The target is the UPF0237 protein B9N61_06780 from Campylobacter.

Target sequence: MKAIVTVVGKDRVGIVAGVSAKLSELGLNIDDISQTILDEFFTMMAVVSSDENKDFTALRAELNELGESLKVKINIQSSAIFDAMHTI

Starting minibinder, 72 residues: SLQMLRTLIRKADIRVNKGLVNKRQATVFYFVFGAMMQNVLEEAGNYPEEDVREVRREYREISRKLMRIINQ

Co-folded model of the target and the binder:
């Protein structure tokens, strides 16, 4: 299983630490992580993987709850994000 | 909000067009914006119709920018 995690919101202390800890707790390896600051906004993209297939609905619920706590928007999407972008 | 999305796209495009960010940074920006726009389109009923049309246009443009970056 491979997926892409995206994070966006106002930059604040603890975003990377919180997201990384949650991904580990969910059994997801971080294969690649890139973050950058755009003025006062934090943006991040992480490629994550697992040897197990995971329920994306459950993963989204966990990450949405974390995002509310960190005051950022967190998304997890399969490698089909490019296909979805083309379909619209 | 869509105002935040518009602001972020404008800021990112300026940096990309001026050569102030590398390929990896540009990829992060446009992936993140794509995810935000996909959320809007999946919940289109919660937004004015004109905002949804704008997001569809921007989503297509972001897709083209990402494909150009990836194919370099």
């Amino acid at each position: 299983m491979k997926a892409i995690v995206t994070v966006v919101g106002k930059d604040r202390v603890g975003i990377v630490a919180g997201v990384s800890a949650k991904l580990s707790e969910l059994g997801l390896n971080i294969d690649d992580i890139s973050q950058t600051i755009l003025d006062e906004f934090f943006t991040m993209m992480a490629v994550v993987s697992s040897d197990e297939n995971k329920d994306f609905t459950a993963l989204r619920a966990e990450l949405n709850e974390l995002g509310e706590s960190l005051k950022v928007k967190i998304n997890i999407q399969s490698s089909a994000i490019f296909d979805a972008m083309h379909t619209i | 909000s869509l105002q935040m999305l518009r602001t972020l796209i404008r800021k990112a495009d300026i940096r990309v067009n001026k050569g102030l960010v590398n390929k990896r940074q540009a990829t992060v920006f446009y992936f993140v914006f794509g995810a935000m726009m996909q959320n809007v389109l999946e919940e289109a009923g919660n937004y004015p119709e004109e905002d949804v049309r704008e997001v569809r246009r921007e989503y297509r443009e972001i897709s083209r920018k990402l494909m150009r970056i990836i194919n370099q």

All structures and binding outcomes described here are computed; none comes from an experiment.

## Variant 1: Val32His + Gly34Ile

In the binder's second helix, Val32 rests against target Thr6 and Val8, while Gly34 has no stable partner. Predicted binding is much weaker, so the starting design remains the parent, the design on which further swaps are made. The variant cannot be placed reliably on the target. A larger, polar histidine may fit poorly against these strand residues, but either swap could be responsible.

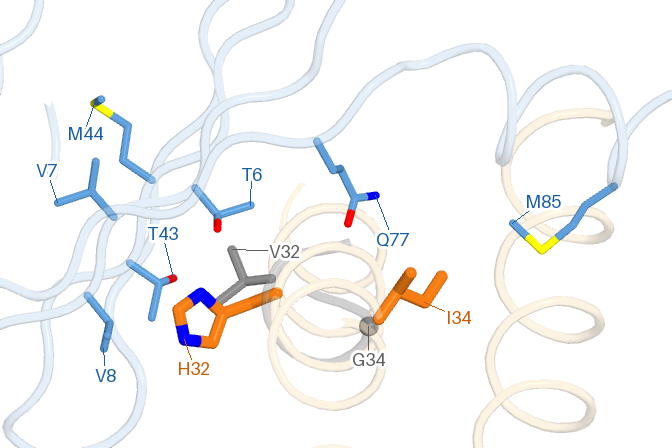
Val32His + Gly34Ile near target Thr6, Val8 and Met85, with old side chains in gray, new ones in orange and target residues in blue. Throughout, dashed lines are the polar contacts of just the one model drawn; the text follows the consensus of the predictions, so the two can differ.

## Variant 2: Arg24Lys + Gly34Ser

Binder Arg24 forms a salt bridge with target Asp32 and hydrogen bonds to target Ser34 and the Ile33 backbone; Gly34 makes no lasting contact. The pair is predicted to be neutral and is not kept. Lysine loses the backbone bond but preserves the other interactions, which may be enough. The new serine finds no steady partner.

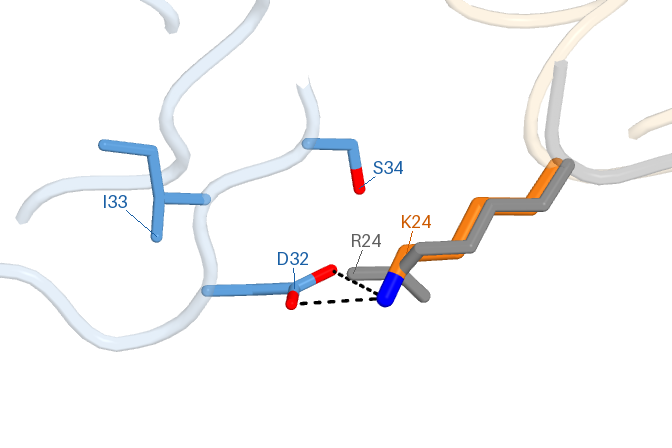
Arg24Lys beside target Asp32, Ile33 and Ser34.

## Variant 3: Leu2Ile

Leu2 lies in the binder's first helix, away from the target. Predicted binding is essentially unchanged, and the parent stays. Isoleucine is also out of contact, probably leaving this conservative swap little to affect.

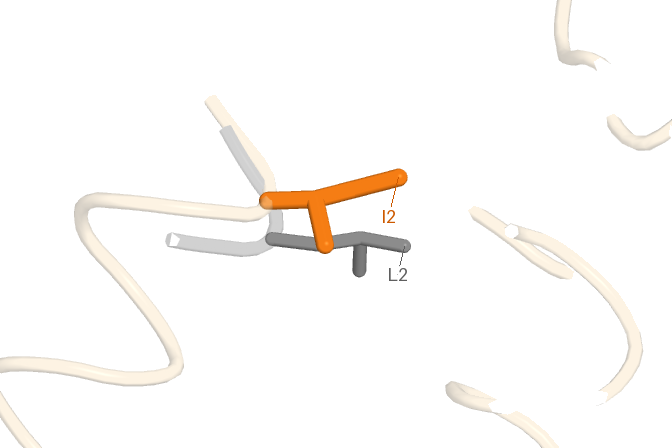
Leu2Ile, with no target residue near enough to show.

## Variant 4: Tyr59Val

Tyr59, in the binder's third helix, only grazes target Ile81. The swap is predicted to be beneficial, and this variant becomes the parent. Valine has no steady target contact, so there is no direct explanation. Binder Val28, Phe29 and Phe33 gain contacts with target Thr36, Ile37 and Val8, respectively, while some others are lost. Removing the ring may let the second helix settle differently.

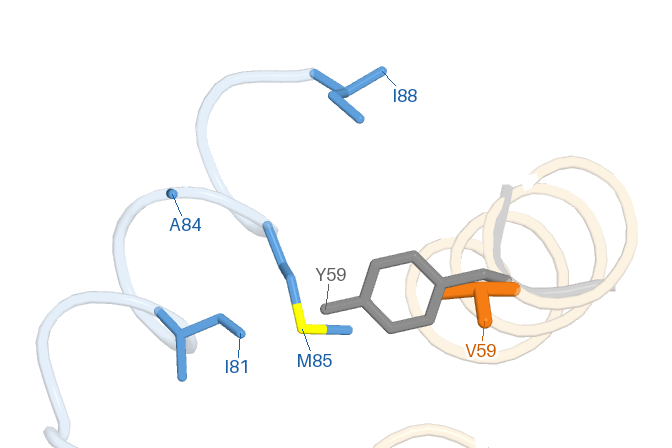
Tyr59Val with target Ile81, Ala84, Met85 and Ile88.

## Variant 5: Leu66Val

Further along the third helix, binder Leu66 lightly touches target Met85. Predicted binding is weaker, and leucine is retained. The shorter valine makes no stable contact, and binder Phe33 loses target Val8. Reduced reach or valine's lower helix propensity could contribute.

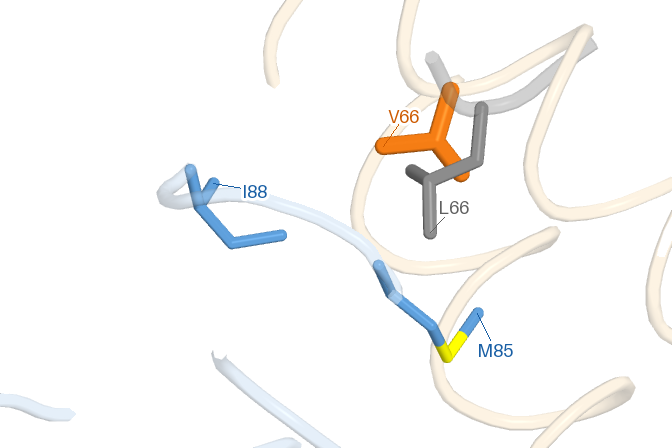
Leu66Val near target Met85 and Ile88.

## Variant 6: Leu8Trp + Arg24Ile

Binder Leu8, in the first helix, lies against target Leu38 and Phe41, while Arg24 hydrogen bonds to target Ile33 and Ser34. Together the swaps are predicted to be strongly deleterious, and both are dropped. Tryptophan adds target Val8 and Thr43 to its partners, but isoleucine cannot make arginine's hydrogen bonds. Lost polar interactions or crowding by the large ring may outweigh the added contact.

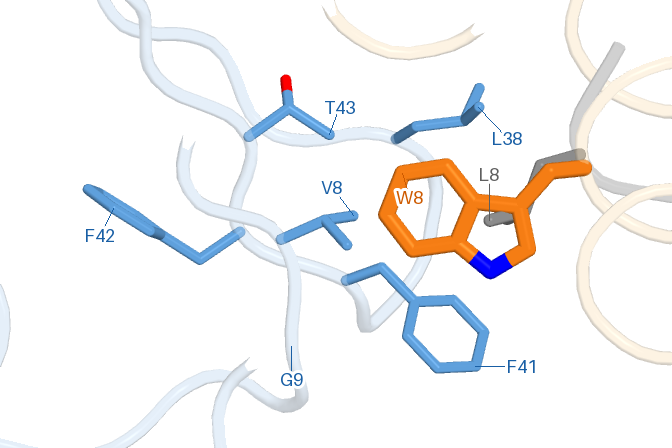
Leu8Trp among target Val8, Leu38, Phe41 and Thr43.

## Variant 7: Phe29Asp

From the second helix, binder Phe29 covers Thr36, Ile37 and Leu38 on a target strand. With aspartate, predicted binding is weaker, so the parent stands. The new side chain only brushes target Leu38 and Thr43. A short, charged group is probably a poor match for this largely nonpolar patch.

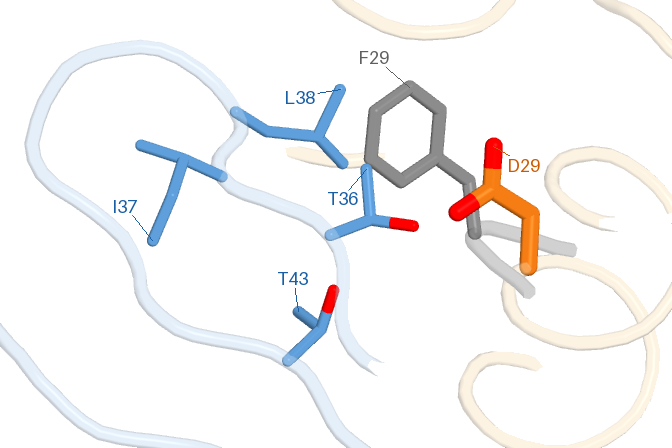
Phe29Asp facing target Thr36, Ile37, Leu38 and Thr43.

## Variant 8: Phe29Leu + Gln38Leu

Binder Phe29 again starts out against target Thr36, Ile37 and Leu38; Gln38, on the same binder helix, scarcely reaches target Ile81. Predicted binding is stronger, and both swaps enter the parent. Leu29 keeps contact with target Leu38, while the binder's new Leu38 meets target Gln77 and Met85. The pair plausibly preserves one hydrophobic patch and extends another, though neither swap is tested alone.

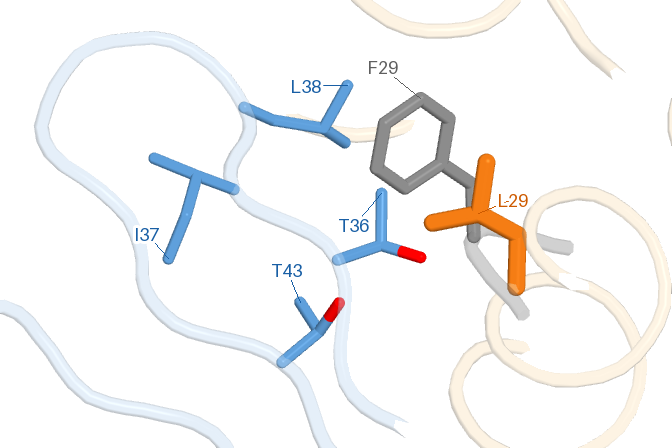
Phe29Leu facing target Thr36, Ile37, Leu38 and Thr43.

## Variant 9: Phe31Tyr

Binder Phe31, in the second helix, nestles among target Ile4, Met45 and Phe82. The swap is predicted to be neutral, leaving the parent as it is. Tyrosine touches the same residues, suggesting that the ring does the work and the hydroxyl is simply tolerated.

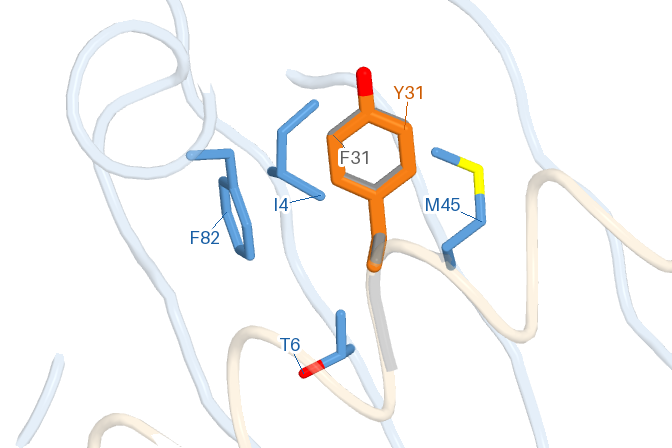
Phe31Tyr among target Ile4, Thr6, Met45 and Phe82.

## Variant 10: Asn39Asp

Binder Asn39, further along the second helix, hydrogen bonds to target Asn75. Predicted binding becomes much weaker, and the swap is discarded. Aspartate trades that bond for a salt bridge with target Lys73, and binder Lys11 loses some packing elsewhere. The cost of shedding water from a charged group may exceed what the salt bridge returns.

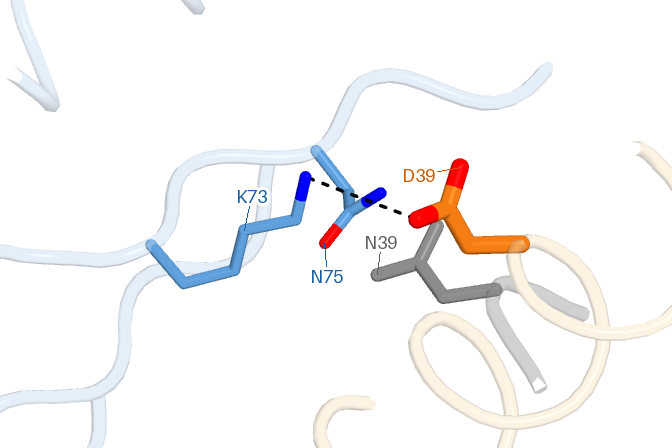
Asn39Asp beside target Lys73 and Asn75.

## Variant 11: Lys11Thr + Ala35Ile

In the first helix, binder Lys11 forms a salt bridge with target loop residue Asp39 and touches target Phe41. Binder Ala35 sits against target Thr6 and Asn75. This combination is predicted to be highly deleterious and is not kept. Threonine contacts target Leu38 but loses the salt bridge, while isoleucine additionally reaches target Gln77 and Ile81. The missing charge, excess bulk at position 35, or both could be to blame.

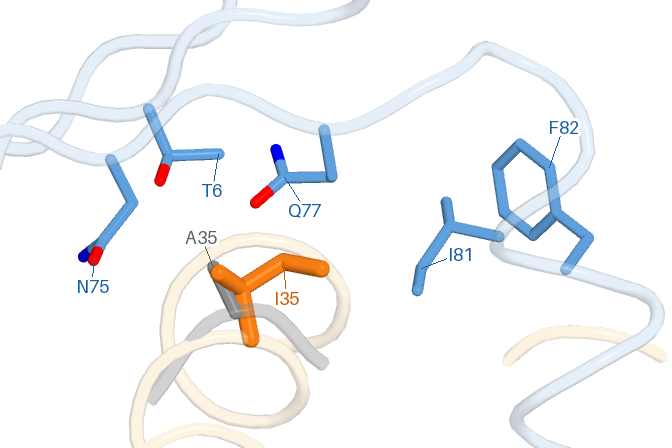
Ala35Ile with target Thr6, Asn75, Gln77 and Ile81.

## Variant 12: Arg24Glu + Gly34Tyr

In this parent, binder Arg24 hydrogen bonds to target Ser34 and the Ile33 backbone, and Gly34 skims target Phe82 and Met85. Predicted binding hardly changes, and neither swap is adopted. Glutamate still bonds to target Ser34, while tyrosine only grazes target Ile81. Positive charge at position 24 therefore seems dispensable, unless the two swaps offset each other.

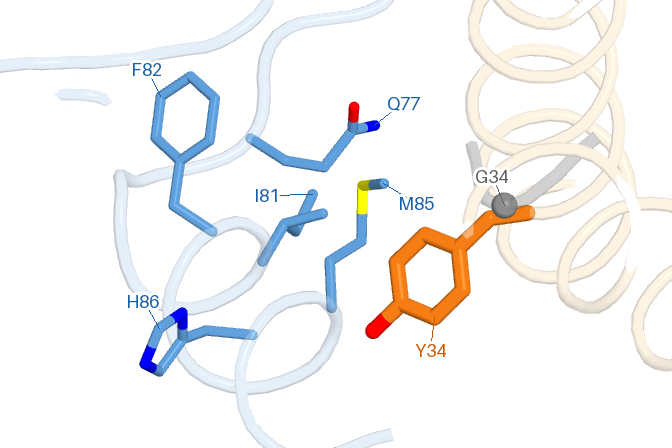
Gly34Tyr near target Ile81, Phe82 and Met85.

## Variant 13: Val28Lys + Tyr30His

Binder Val28 fits against two target strands, spanning Ser34 to Thr36 and Thr43 to Met45, while binder Tyr30 touches target His86. Predicted binding is far weaker, and the parent is unchanged. No reliable bound arrangement emerges. Burying a long, charged lysine in valine's place is a plausible cause, although histidine may contribute.

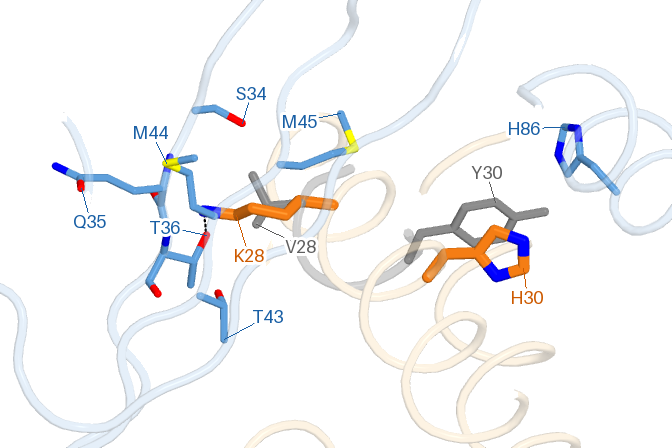
Val28Lys + Tyr30His with target Ser34, Thr36, Thr43, Met45 and His86.

## Variant 14: Tyr30Trp + Phe31Tyr

Binder Tyr30 leans on His86 in a target helix, and binder Phe31 contacts target Ile4, Met45 and Phe82. The pair is predicted to be beneficial and is carried forward. Tryptophan spreads across target Phe82, Met85 and His86, while Tyr31 keeps the old ring's partners. Since Phe31Tyr alone is neutral in the same parent, the gain probably comes from tryptophan's broader surface.

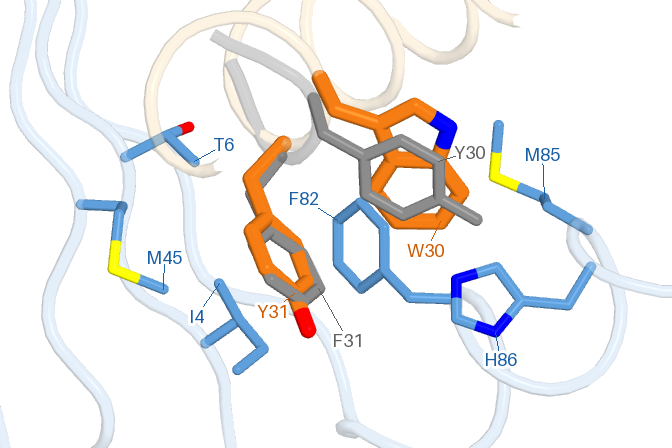
Tyr30Trp + Phe31Tyr with target Ile4, Met45, Phe82, Met85 and His86.

## Variant 15: Asn39Val

Binder Asn39 still hydrogen bonds to target Asn75 in the new parent. Valine leaves predicted binding about the same and is not adopted. It makes only glancing contact with target Asn75 and Gln77. The hydrogen bond appears nonessential, though a new salt bridge between binder Lys11 and target Glu40 may compensate.

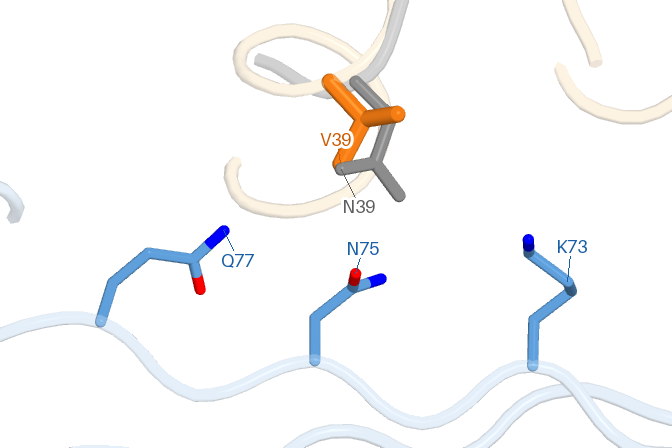
Asn39Val near target Lys73, Asn75 and Gln77.

## Variant 16: Arg15Pro + Asn39Phe

Binder Arg15, in the first helix, lies against target Leu38 and forms a salt bridge with target Asp39; binder Asn39 bonds to target Asn75. Predicted binding is weaker, so both swaps are rejected. Proline has no steady target contact, and phenylalanine rests on target Lys73. The lost salt bridge and proline's tendency to disrupt helices are likely factors, but phenylalanine's share cannot be separated.

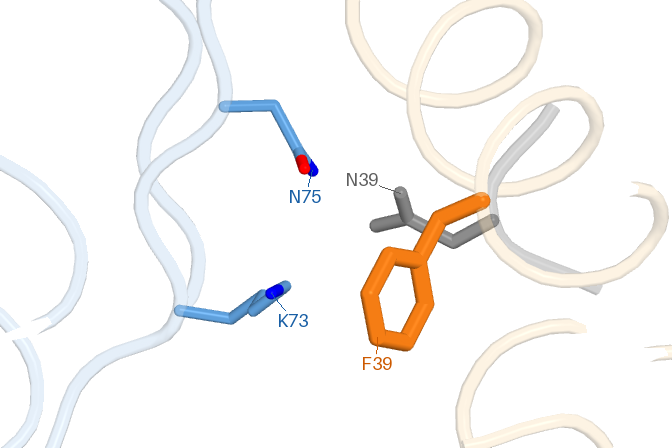
Asn39Phe beside target Lys73 and Asn75.

## What the target wants from a binder

The best design is variant 14, carrying Phe29Leu + Tyr30Trp + Phe31Tyr + Gln38Leu + Tyr59Val. Its predicted binding is much stronger than that of the starting design, and its interface is modelled with confidence.

Final sequence: SLQMLRTLIRKADIRVNKGLVNKRQATVLWYVFGAMMLNVLEEAGNYPEEDVREVRREVREISRKLMRIINQ

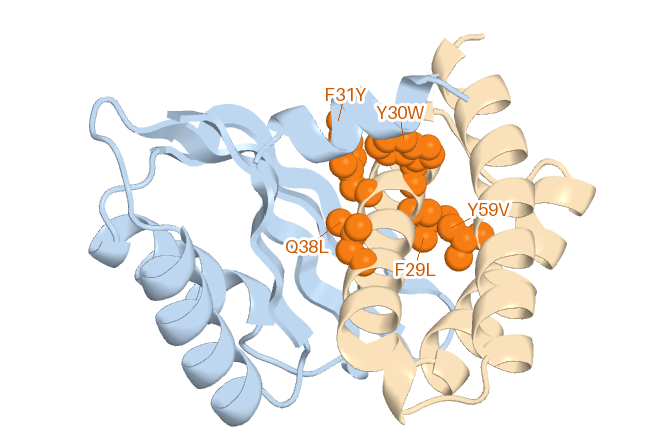
The final complex, with the target in pale blue, the binder in pale orange and side chains that differ from the start as orange spheres.

The predictions favor a second helix that lays compact nonpolar side chains against the target's strands: binder Val28, Val32 and Ala35, flanked by Leu29 and Met36. They also favor tryptophan at binder position 30 against the target helix, and either phenylalanine or tyrosine at 31. Leucine at 38 is favored together with Leu29. In the third helix, valine is preferred to tyrosine at 59, and leucine to valine at 66.

At the edges, the favored design keeps binder Leu8 against target Leu38 and Phe41, and the positive Lys11 and Arg15 beside target Asp39. Binder position 24 appears to accept either charge in side chains that hydrogen bond to target Ser34, and position 39 accepts asparagine or valine.

The predictions disfavor aspartate at binder positions 29 and 39. Less certainly, because the evidence comes from paired swaps, they argue against bulkier residues at 8, 28, 32 and 35, and against giving up the first helix's salt bridges.